Side-chain edits in a nanobody directed at a cyanobacterial peptide ABC transporter substrate-binding protein

The surface covered by the binder was a largely nonpolar patch of strands and an adjoining proline-rich loop. It belonged to a peptide ABC transporter substrate-binding protein from Cyanobacteriota, and the sequence used may represent a single domain. The binder was a nanobody (VHH) of 114 residues. All structures and binding effects described here were computed predictions rather than measurements.

Target sequence: MSHCFLESPHSSPVEENPSPATLPERERLQVLLIGSRDGVIETIHNLHRRGFAEVGAWSPLLPAPDLGEVMSILTRYRKREG

Starting nanobody: QVQLVESGGGLVQAGGSLRLSCAASGSIESMEYIGWYRQAPGKQRELVAAIVLQIMTMYADSVKGRFTLSRDNAKNTVYLQMNSLKPEDTAVYYCNVYDGALYWGQGTQVTVSS

Here is the predicted structure of the unmutated complex.
């Protein structure tokens, strides 16, 4: 994680180990997609084409609060910047 | 693997109350979706209530105001408090979670007599 401080564009492998009991090195990022069935499916495929996530990484379609809508959940882990 | 065990079903008179429990074999704090579904004889399984991403609680219109979803993270248990029960609430109630995969409990029967 060579970019924990800011700024040197090409350097510093310092990783900053923050304080010992602070943030984990990876954080969970969650994306909730809600809409019509066709809209959710189309968006998942569009995101795949843009390299965001595999189609299979999304949850099965789940009922949403509004009638006729569905939702899907993507959970990712990302490395904290540093 | 997550195992789910429902309990608290039974026979109750119309207007009565029951509390269903769903005990999970692992931590529920990180689960993306925790919900209750029900299935009456001859009908499709339908959503009753769910907690989504730990931040949104939703209810089917037919149960709003009568049912309350809650959880106890220390006991890894989700509850469905069902008040003002009606005969049309009669069904097998299933607990369901999504945590990278879908997991279902075996169901608990709720029967509401007139």
């Amino acid at each position: 994680m060579s970019h924990c401080f800011l700024e040197s564009p090409h350097s510093s492998p310092v990783e900053e180990n923050p304080s010992p009991a602070t943030l984990p090195e990876r954080e969970r990022l969650q994306v909730l997609l809600i809409g019509s069935r066709d809209g959710v499916i189309e968006t998942i495929h569009n995101l795949h084409r843009r390299g965001f996530a595999e189609v299979g990484a999304w949850s099965p379609l789940l009922p949403a609060p509004d009638l006729g809508e569905v939702m899907s959940i993507l959970t990712r882990y990302r490395k904290r910047e540093g | 693997q997550v195992q789910l065990v429902e309990s608290g079903g039974g026979l109750v008179q119309a207007g009565g109350s029951l509390r269903l429990s769903c005990a999970a074999s692992g931590s529920i704090e990180s689960m993306e979706y925790i919900g209750w579904y029900r299935q009456a004889p001859g009908k499709q399984r339908e959503l009753v209530a769910a907690i989504v991403l730990q931040i949104m609680t939703m209810y089917a219109d037919s149960v709003k105001g009568r049912f309350t979803l809650s959880r106890d993270n220390a006991k890894n248990t989700v509850y469905l408090q069902m008040n003002s029960l009606k005969p049309e609430d009669t069904a097998v109630y299933y607990c369901n979670v999504y945590d990278g995969a879908l997991y279902w409990g075996q169901g608990t029967q709720v029967t509401v007599s007139s």

Residues were numbered sequentially along each chain, without an antibody numbering scheme. At the start, binder residues E32, V52, L53 and M56 lay against the target's strands, Y37, L47, Y98 and L102 met the loop, and Y33 and M58 reached both. Each mutant was made from the running best and compared with it.

The first mutant changed Y to K at position 98 in CDR3, where tyrosine rested on target S59 and P60. The edit was predicted to be strongly destabilizing for binding. No reliable binding arrangement emerged, perhaps because a flexible, charged chain was a poor substitute for a flat ring against proline.

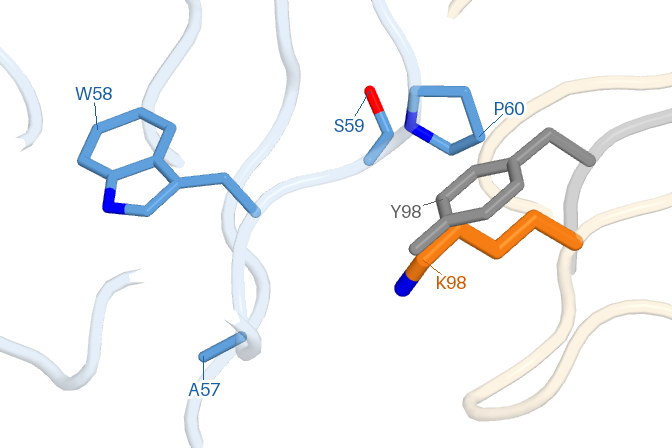
Y to K at position 98, with the old side chain in gray, the new one in orange and target A57, W58, S59 and P60 in blue. Dashes in these pictures mark polar contacts in a single prediction; the text counts only contacts that most of the models share.

In CDR1, E to N at position 32 replaced a glutamate that touched target I73 and hydrogen-bonded to target T75. Relative to the running best, the predicted interaction was weaker. Asparagine kept both contacts, and binder Y33 also reached target I73, so the contacts did not explain the loss.

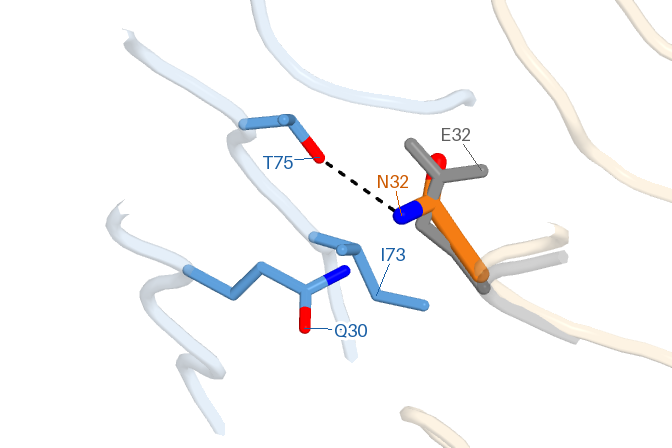
E to N at position 32, with target Q30, I73 and T75.

The next mutant, Y to N at position 98, removed the ring lying on target S59 and P60. Binding dropped, according to the model. The nanobody could not be placed with confidence, and a short polar side chain probably covered too little of the loop.

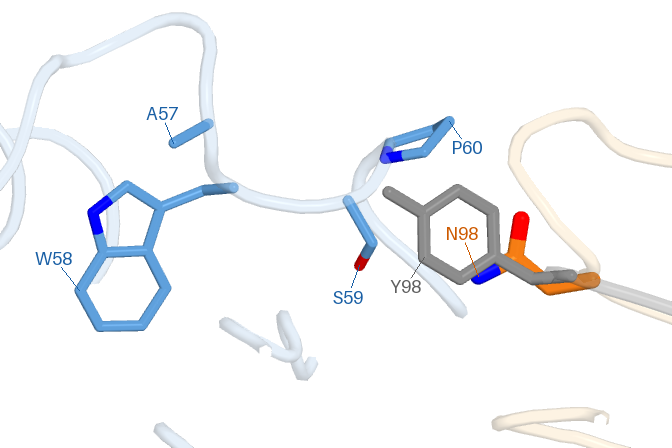
Y to N at position 98, with target A57 through P60.

The edit Y to T at position 33 altered a CDR1 residue that spanned target L62 in the loop and M71 in a strand. With it, the modelled complex seemed more loosely bound. Its geometry was uncertain, but threonine was plausibly too short to bridge these two hydrophobic residues.

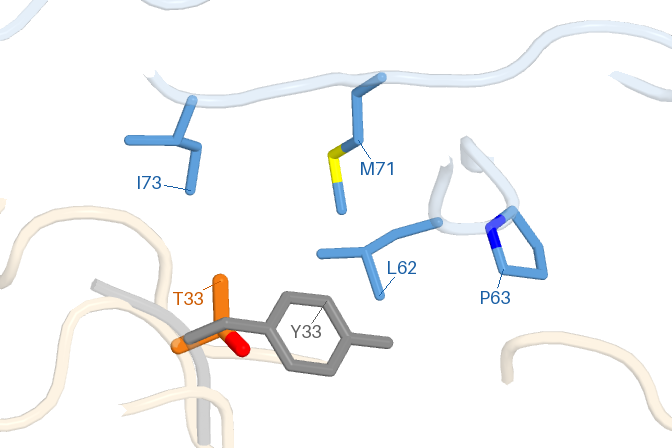
Y to T at position 33, with target L62, P63, M71 and I73.

In CDR3, L to Y at position 102 replaced a leucine in contact with target P60. The computed effect on binding was destabilizing. Tyrosine touched target P60 and L62, and the nanobody shifted, suggesting that accommodating the larger ring compromised the fit elsewhere.

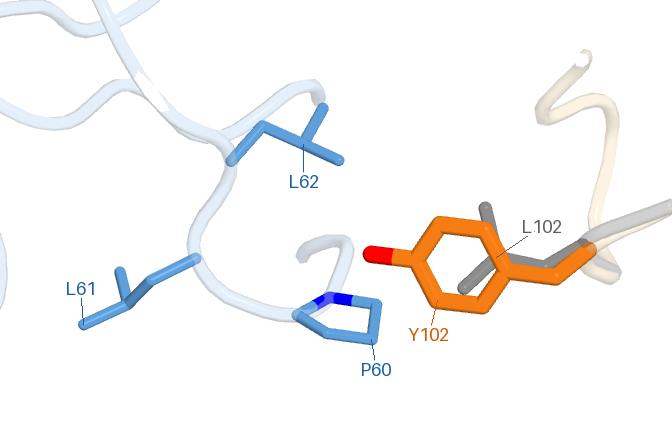
L to Y at position 102, with target P60, L61 and L62.

Another mutant changed E to P at position 32, where glutamate met target I73 and hydrogen-bonded to T75. The predicted interaction was stronger, and this mutant replaced the starting design as the running best. Proline kept the I73 contact but lost the hydrogen bond as the binder repositioned. Its nonpolar ring may have suited the target isoleucine while restraining CDR1. Removal of the charge alone was an unlikely explanation, since asparagine had also removed it.

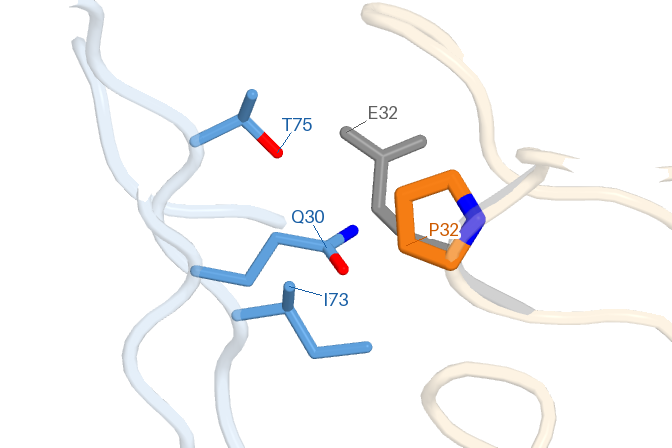
E to P at position 32, with target Q30, I73 and T75.

In CDR2, L to K at position 53 was tried where leucine now touched target Q30, L32 and I73. Modelled binding fell. Of those contacts, lysine retained only Q30, and binder Y33 lost touch with target M71. The new positive charge lay near target R28, so repulsion probably added to the loss of nonpolar packing.

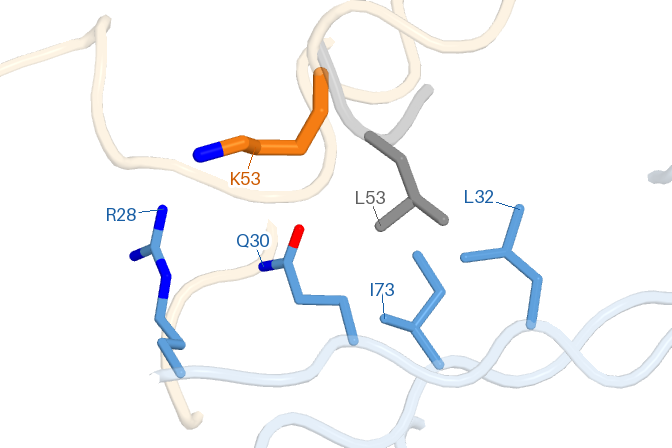
L to K at position 53, with target R28, Q30, L32 and I73.

The neighboring edit, V to I at position 52, enlarged a side chain seated against target L32 and M71. The predicted complex seemed about as tightly bound, and valine was retained. Isoleucine met the same partners, while binder M58 lost its contact with target M71, possibly offsetting any benefit of the added carbon.

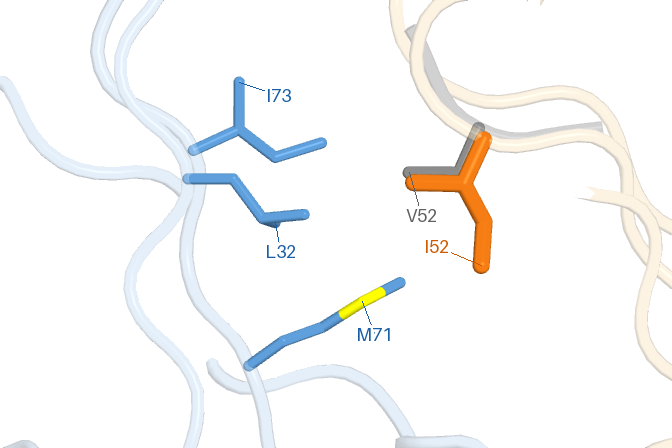
V to I at position 52, with target L32, M71 and I73.

Changing L to G at position 53 deleted the side chain that met target Q30, L32 and I73. The prediction was a large destabilization of binding. No dependable placement was found; glycine presumably gave up the packing and made CDR2 more flexible.

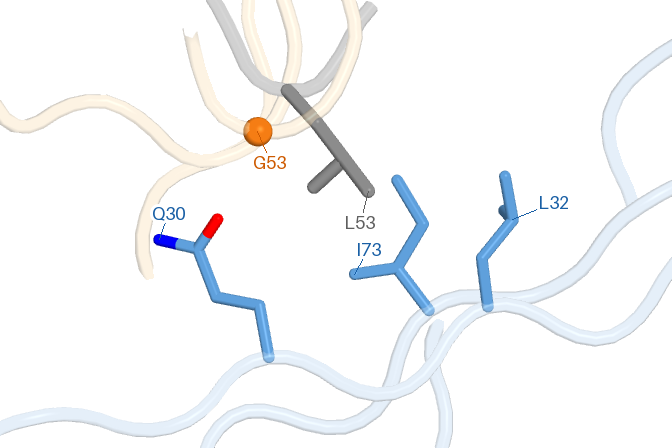
L to G at position 53, with target Q30, L32 and I73.

The next mutant carried Y to W at position 33, where tyrosine lay across target L62 and M71. Relative to the running best, the computed interaction was stronger, and W33 was carried forward alongside P32. Tryptophan kept both partners and added target P63. Its broader ring system likely covered the nonpolar junction of loop and strand more fully.

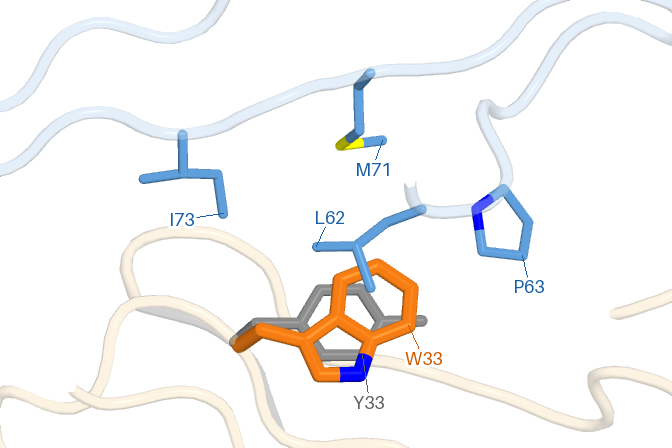
Y to W at position 33, with target L62, P63, M71 and I73.

On this background, L to I at position 53 replaced a leucine touching target Q30 and L32. Binding rose in the model, and I53 joined P32 and W33 in the running best. Isoleucine itself touched only Q30, but neighboring binder Q54 gained a hydrogen bond to that target residue. Branching close to the backbone may have shaped CDR2 in a way that allowed this bond.

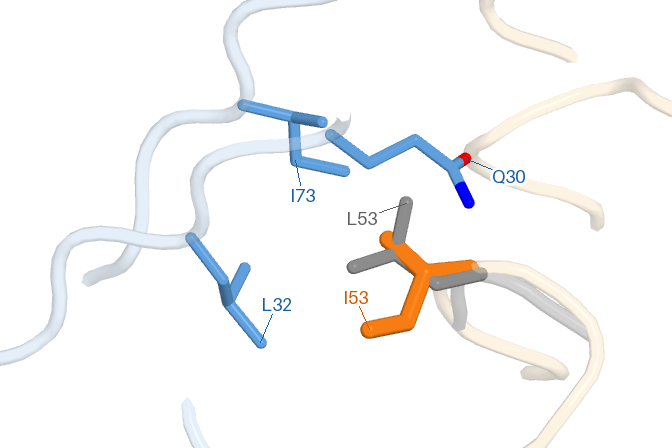
L to I at position 53, with target Q30, L32 and I73.

The edit W to D at position 33 exchanged the ring covering target L62, P63 and M71 for a carboxylate. The modelled complex seemed much more loosely bound. New contacts could not be assigned reliably. Aspartate offered little nonpolar area, and burying its charge on this patch would probably have been costly.

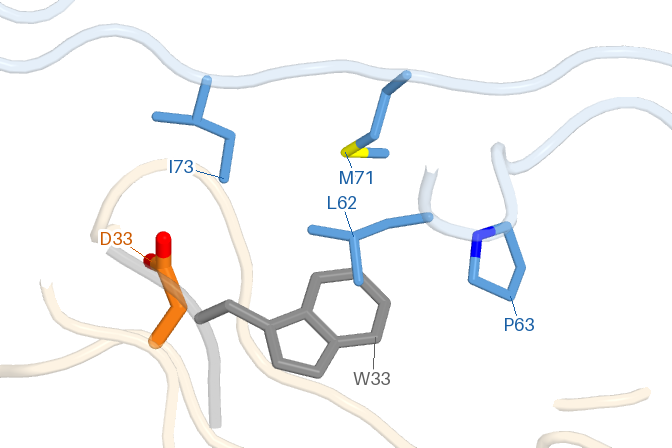
W to D at position 33, with target L62, P63, M71 and I73.

A further mutant, W to Y at position 33, restored the original residue where tryptophan touched target L62, P63 and M71. The reversal was computed to destabilize binding. The nanobody moved, and tyrosine met target L62, M71 and I73 but not P63. This supported a preference for tryptophan with either leucine or isoleucine at binder position 53.

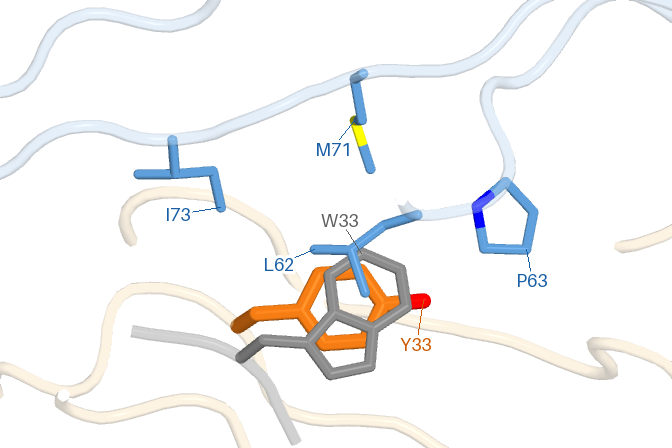
W to Y at position 33, with target L62, P63, M71 and I73.

In CDR2, T to E at position 57 changed a residue that only grazed target F5 and E7. The predicted interaction was neither clearly stronger nor weaker, and the edit was not kept. Glutamate merely brushed target L6, consistent with a peripheral position where a charge could remain in water.

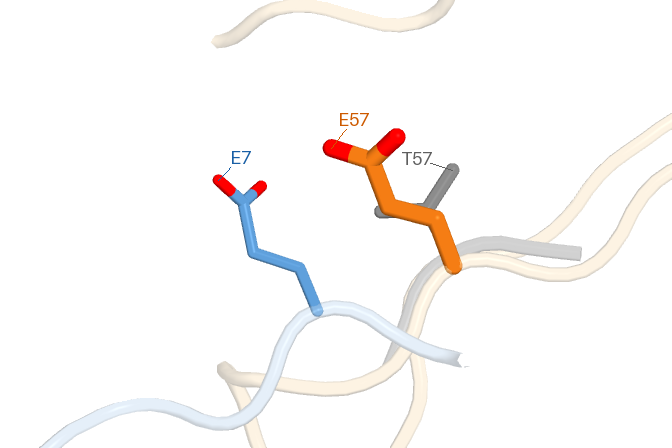
T to E at position 57, with target E7.

Next, Y to Q at position 98 replaced the ring against target S59 and P60. Binding declined, according to the model. Glutamine kept S59 but lost P60, and the shifted nanobody brought its L102 against target L62. That added contact apparently did not make up for the missing contact between ring and proline.

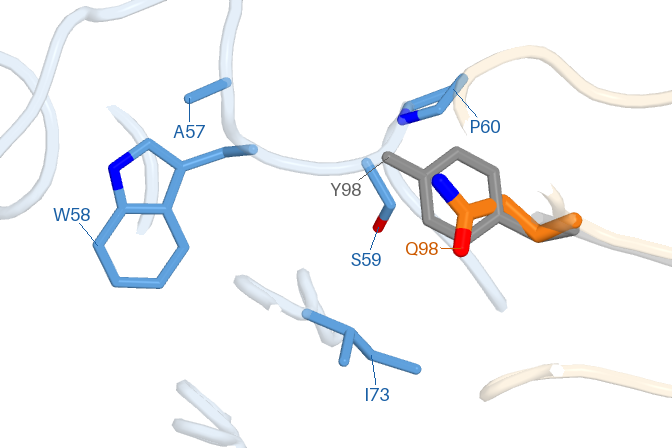
Y to Q at position 98, with target A57 through P60 and I73.

The edit T to I at position 57 put a hydrophobic residue where threonine had skimmed target F5 and E7. The computed complex seemed about as tightly bound, so threonine stayed. Isoleucine made no persistent target contact, again suggesting that this position contributed little.

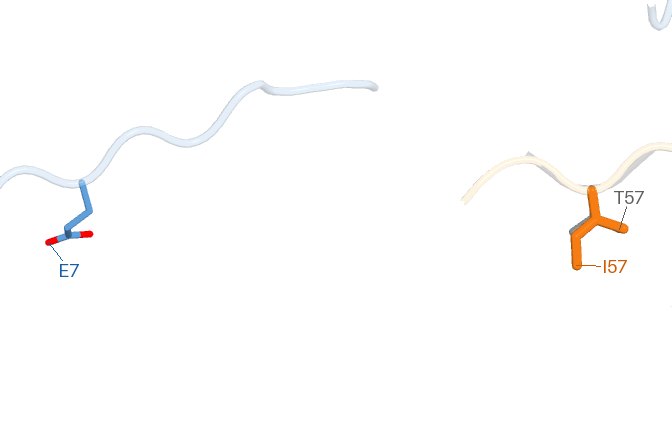
T to I at position 57, with target E7.

In CDR1, S to D at position 30 altered a residue whose backbone hydrogen-bonded to target R28. The predicted effect on binding was roughly neutral, and serine was retained. Aspartate formed a salt bridge with R28, but the attraction may have been balanced by the cost of drawing both charges away from water.

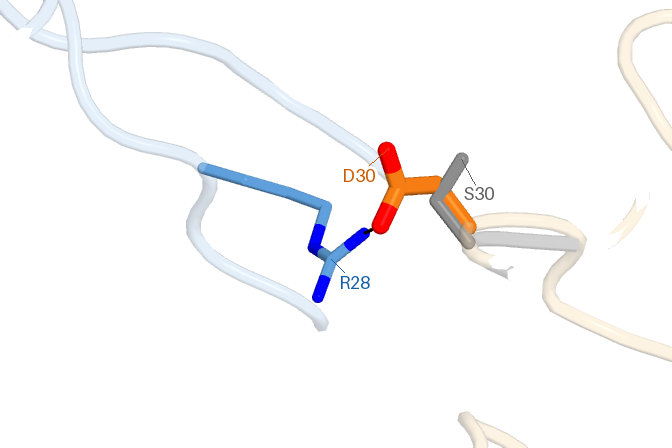
S to D at position 30, with target R28.

Another mutant changed W to V at position 33, where tryptophan spanned target L62, P63 and M71. Relative to the running best, the predicted interaction was far weaker. Valine reached only L62, and the nanobody shifted. Binder Y37 gained a hydrogen bond to the backbone of target P63, binder L47 moved from P63 to target A64 and P65, and binder M58 lost A64. Hydrophobicity without a ring's reach appeared insufficient here.

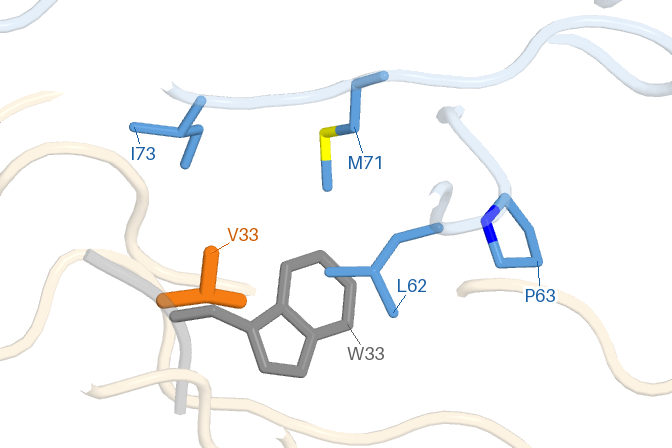
W to V at position 33, with target L62, P63, M71 and I73.

The edit Y to K at position 98 was tried again on the current running best, where tyrosine still rested on target S59 and P60. Modelled binding dropped sharply. Once more no reliable arrangement was obtained, suggesting that the edits in CDR1 and CDR2 had not relieved the dependence on this ring.

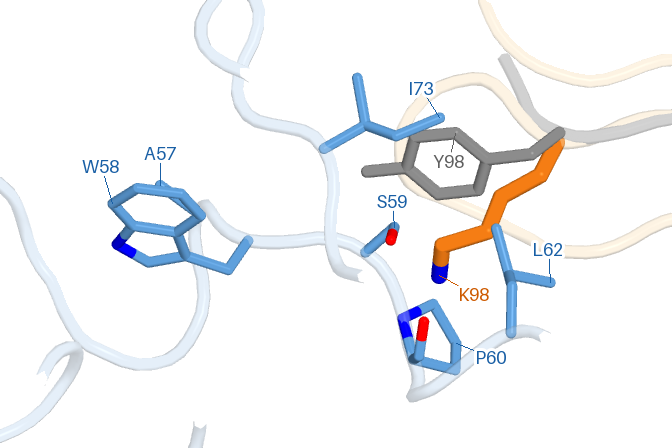
Y to K at position 98, with target A57 through P60, L62 and I73.

The best design overall combined E to P at position 32, Y to W at position 33 and L to I at position 53. It was predicted to bind far better than the starting nanobody, and its interface was modelled with confidence.

Final nanobody: QVQLVESGGGLVQAGGSLRLSCAASGSIESMPWIGWYRQAPGKQRELVAAIVIQIMTMYADSVKGRFTLSRDNAKNTVYLQMNSLKPEDTAVYYCNVYDGALYWGQGTQVTVSS

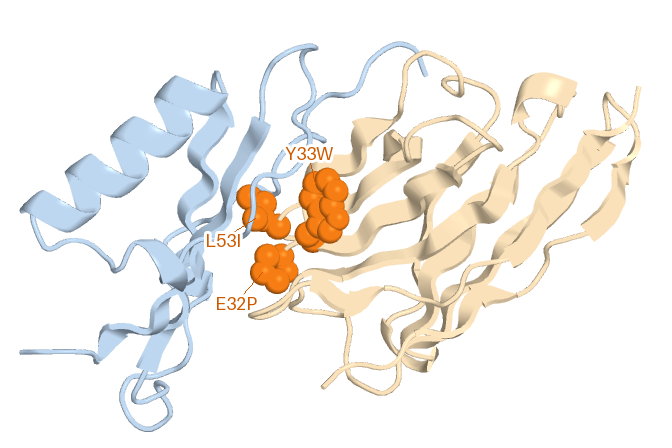
The whole final complex, with the target in pale blue, the binder in pale orange and side chains that differ from the start as orange spheres.

Taken together, the predictions favored two aromatic anchors on the binder: tryptophan at position 33 across target L62, P63 and M71, and tyrosine at position 98 against target S59 and P60. Over the strands, they favored proline at position 32 against target I73 and isoleucine at position 53 against target Q30. Binder V52 covered target L32 and M71, where isoleucine served about equally. Binder Y37, L47, M58 and L102 lined the proline-rich loop, while Q54 hydrogen-bonded to target R28 and Q30, although of these five only L102 was varied.

The predictions argued against smaller or charged replacements for either anchor, glycine or lysine at position 53, asparagine at position 32 and tyrosine at position 102. Neither a salt bridge from position 30 nor the edits at position 57 offered a clear gain. The favored binder laid broad rings on the target's loop and compact nonpolar side chains on its strands, with no added positive charge beside target R28.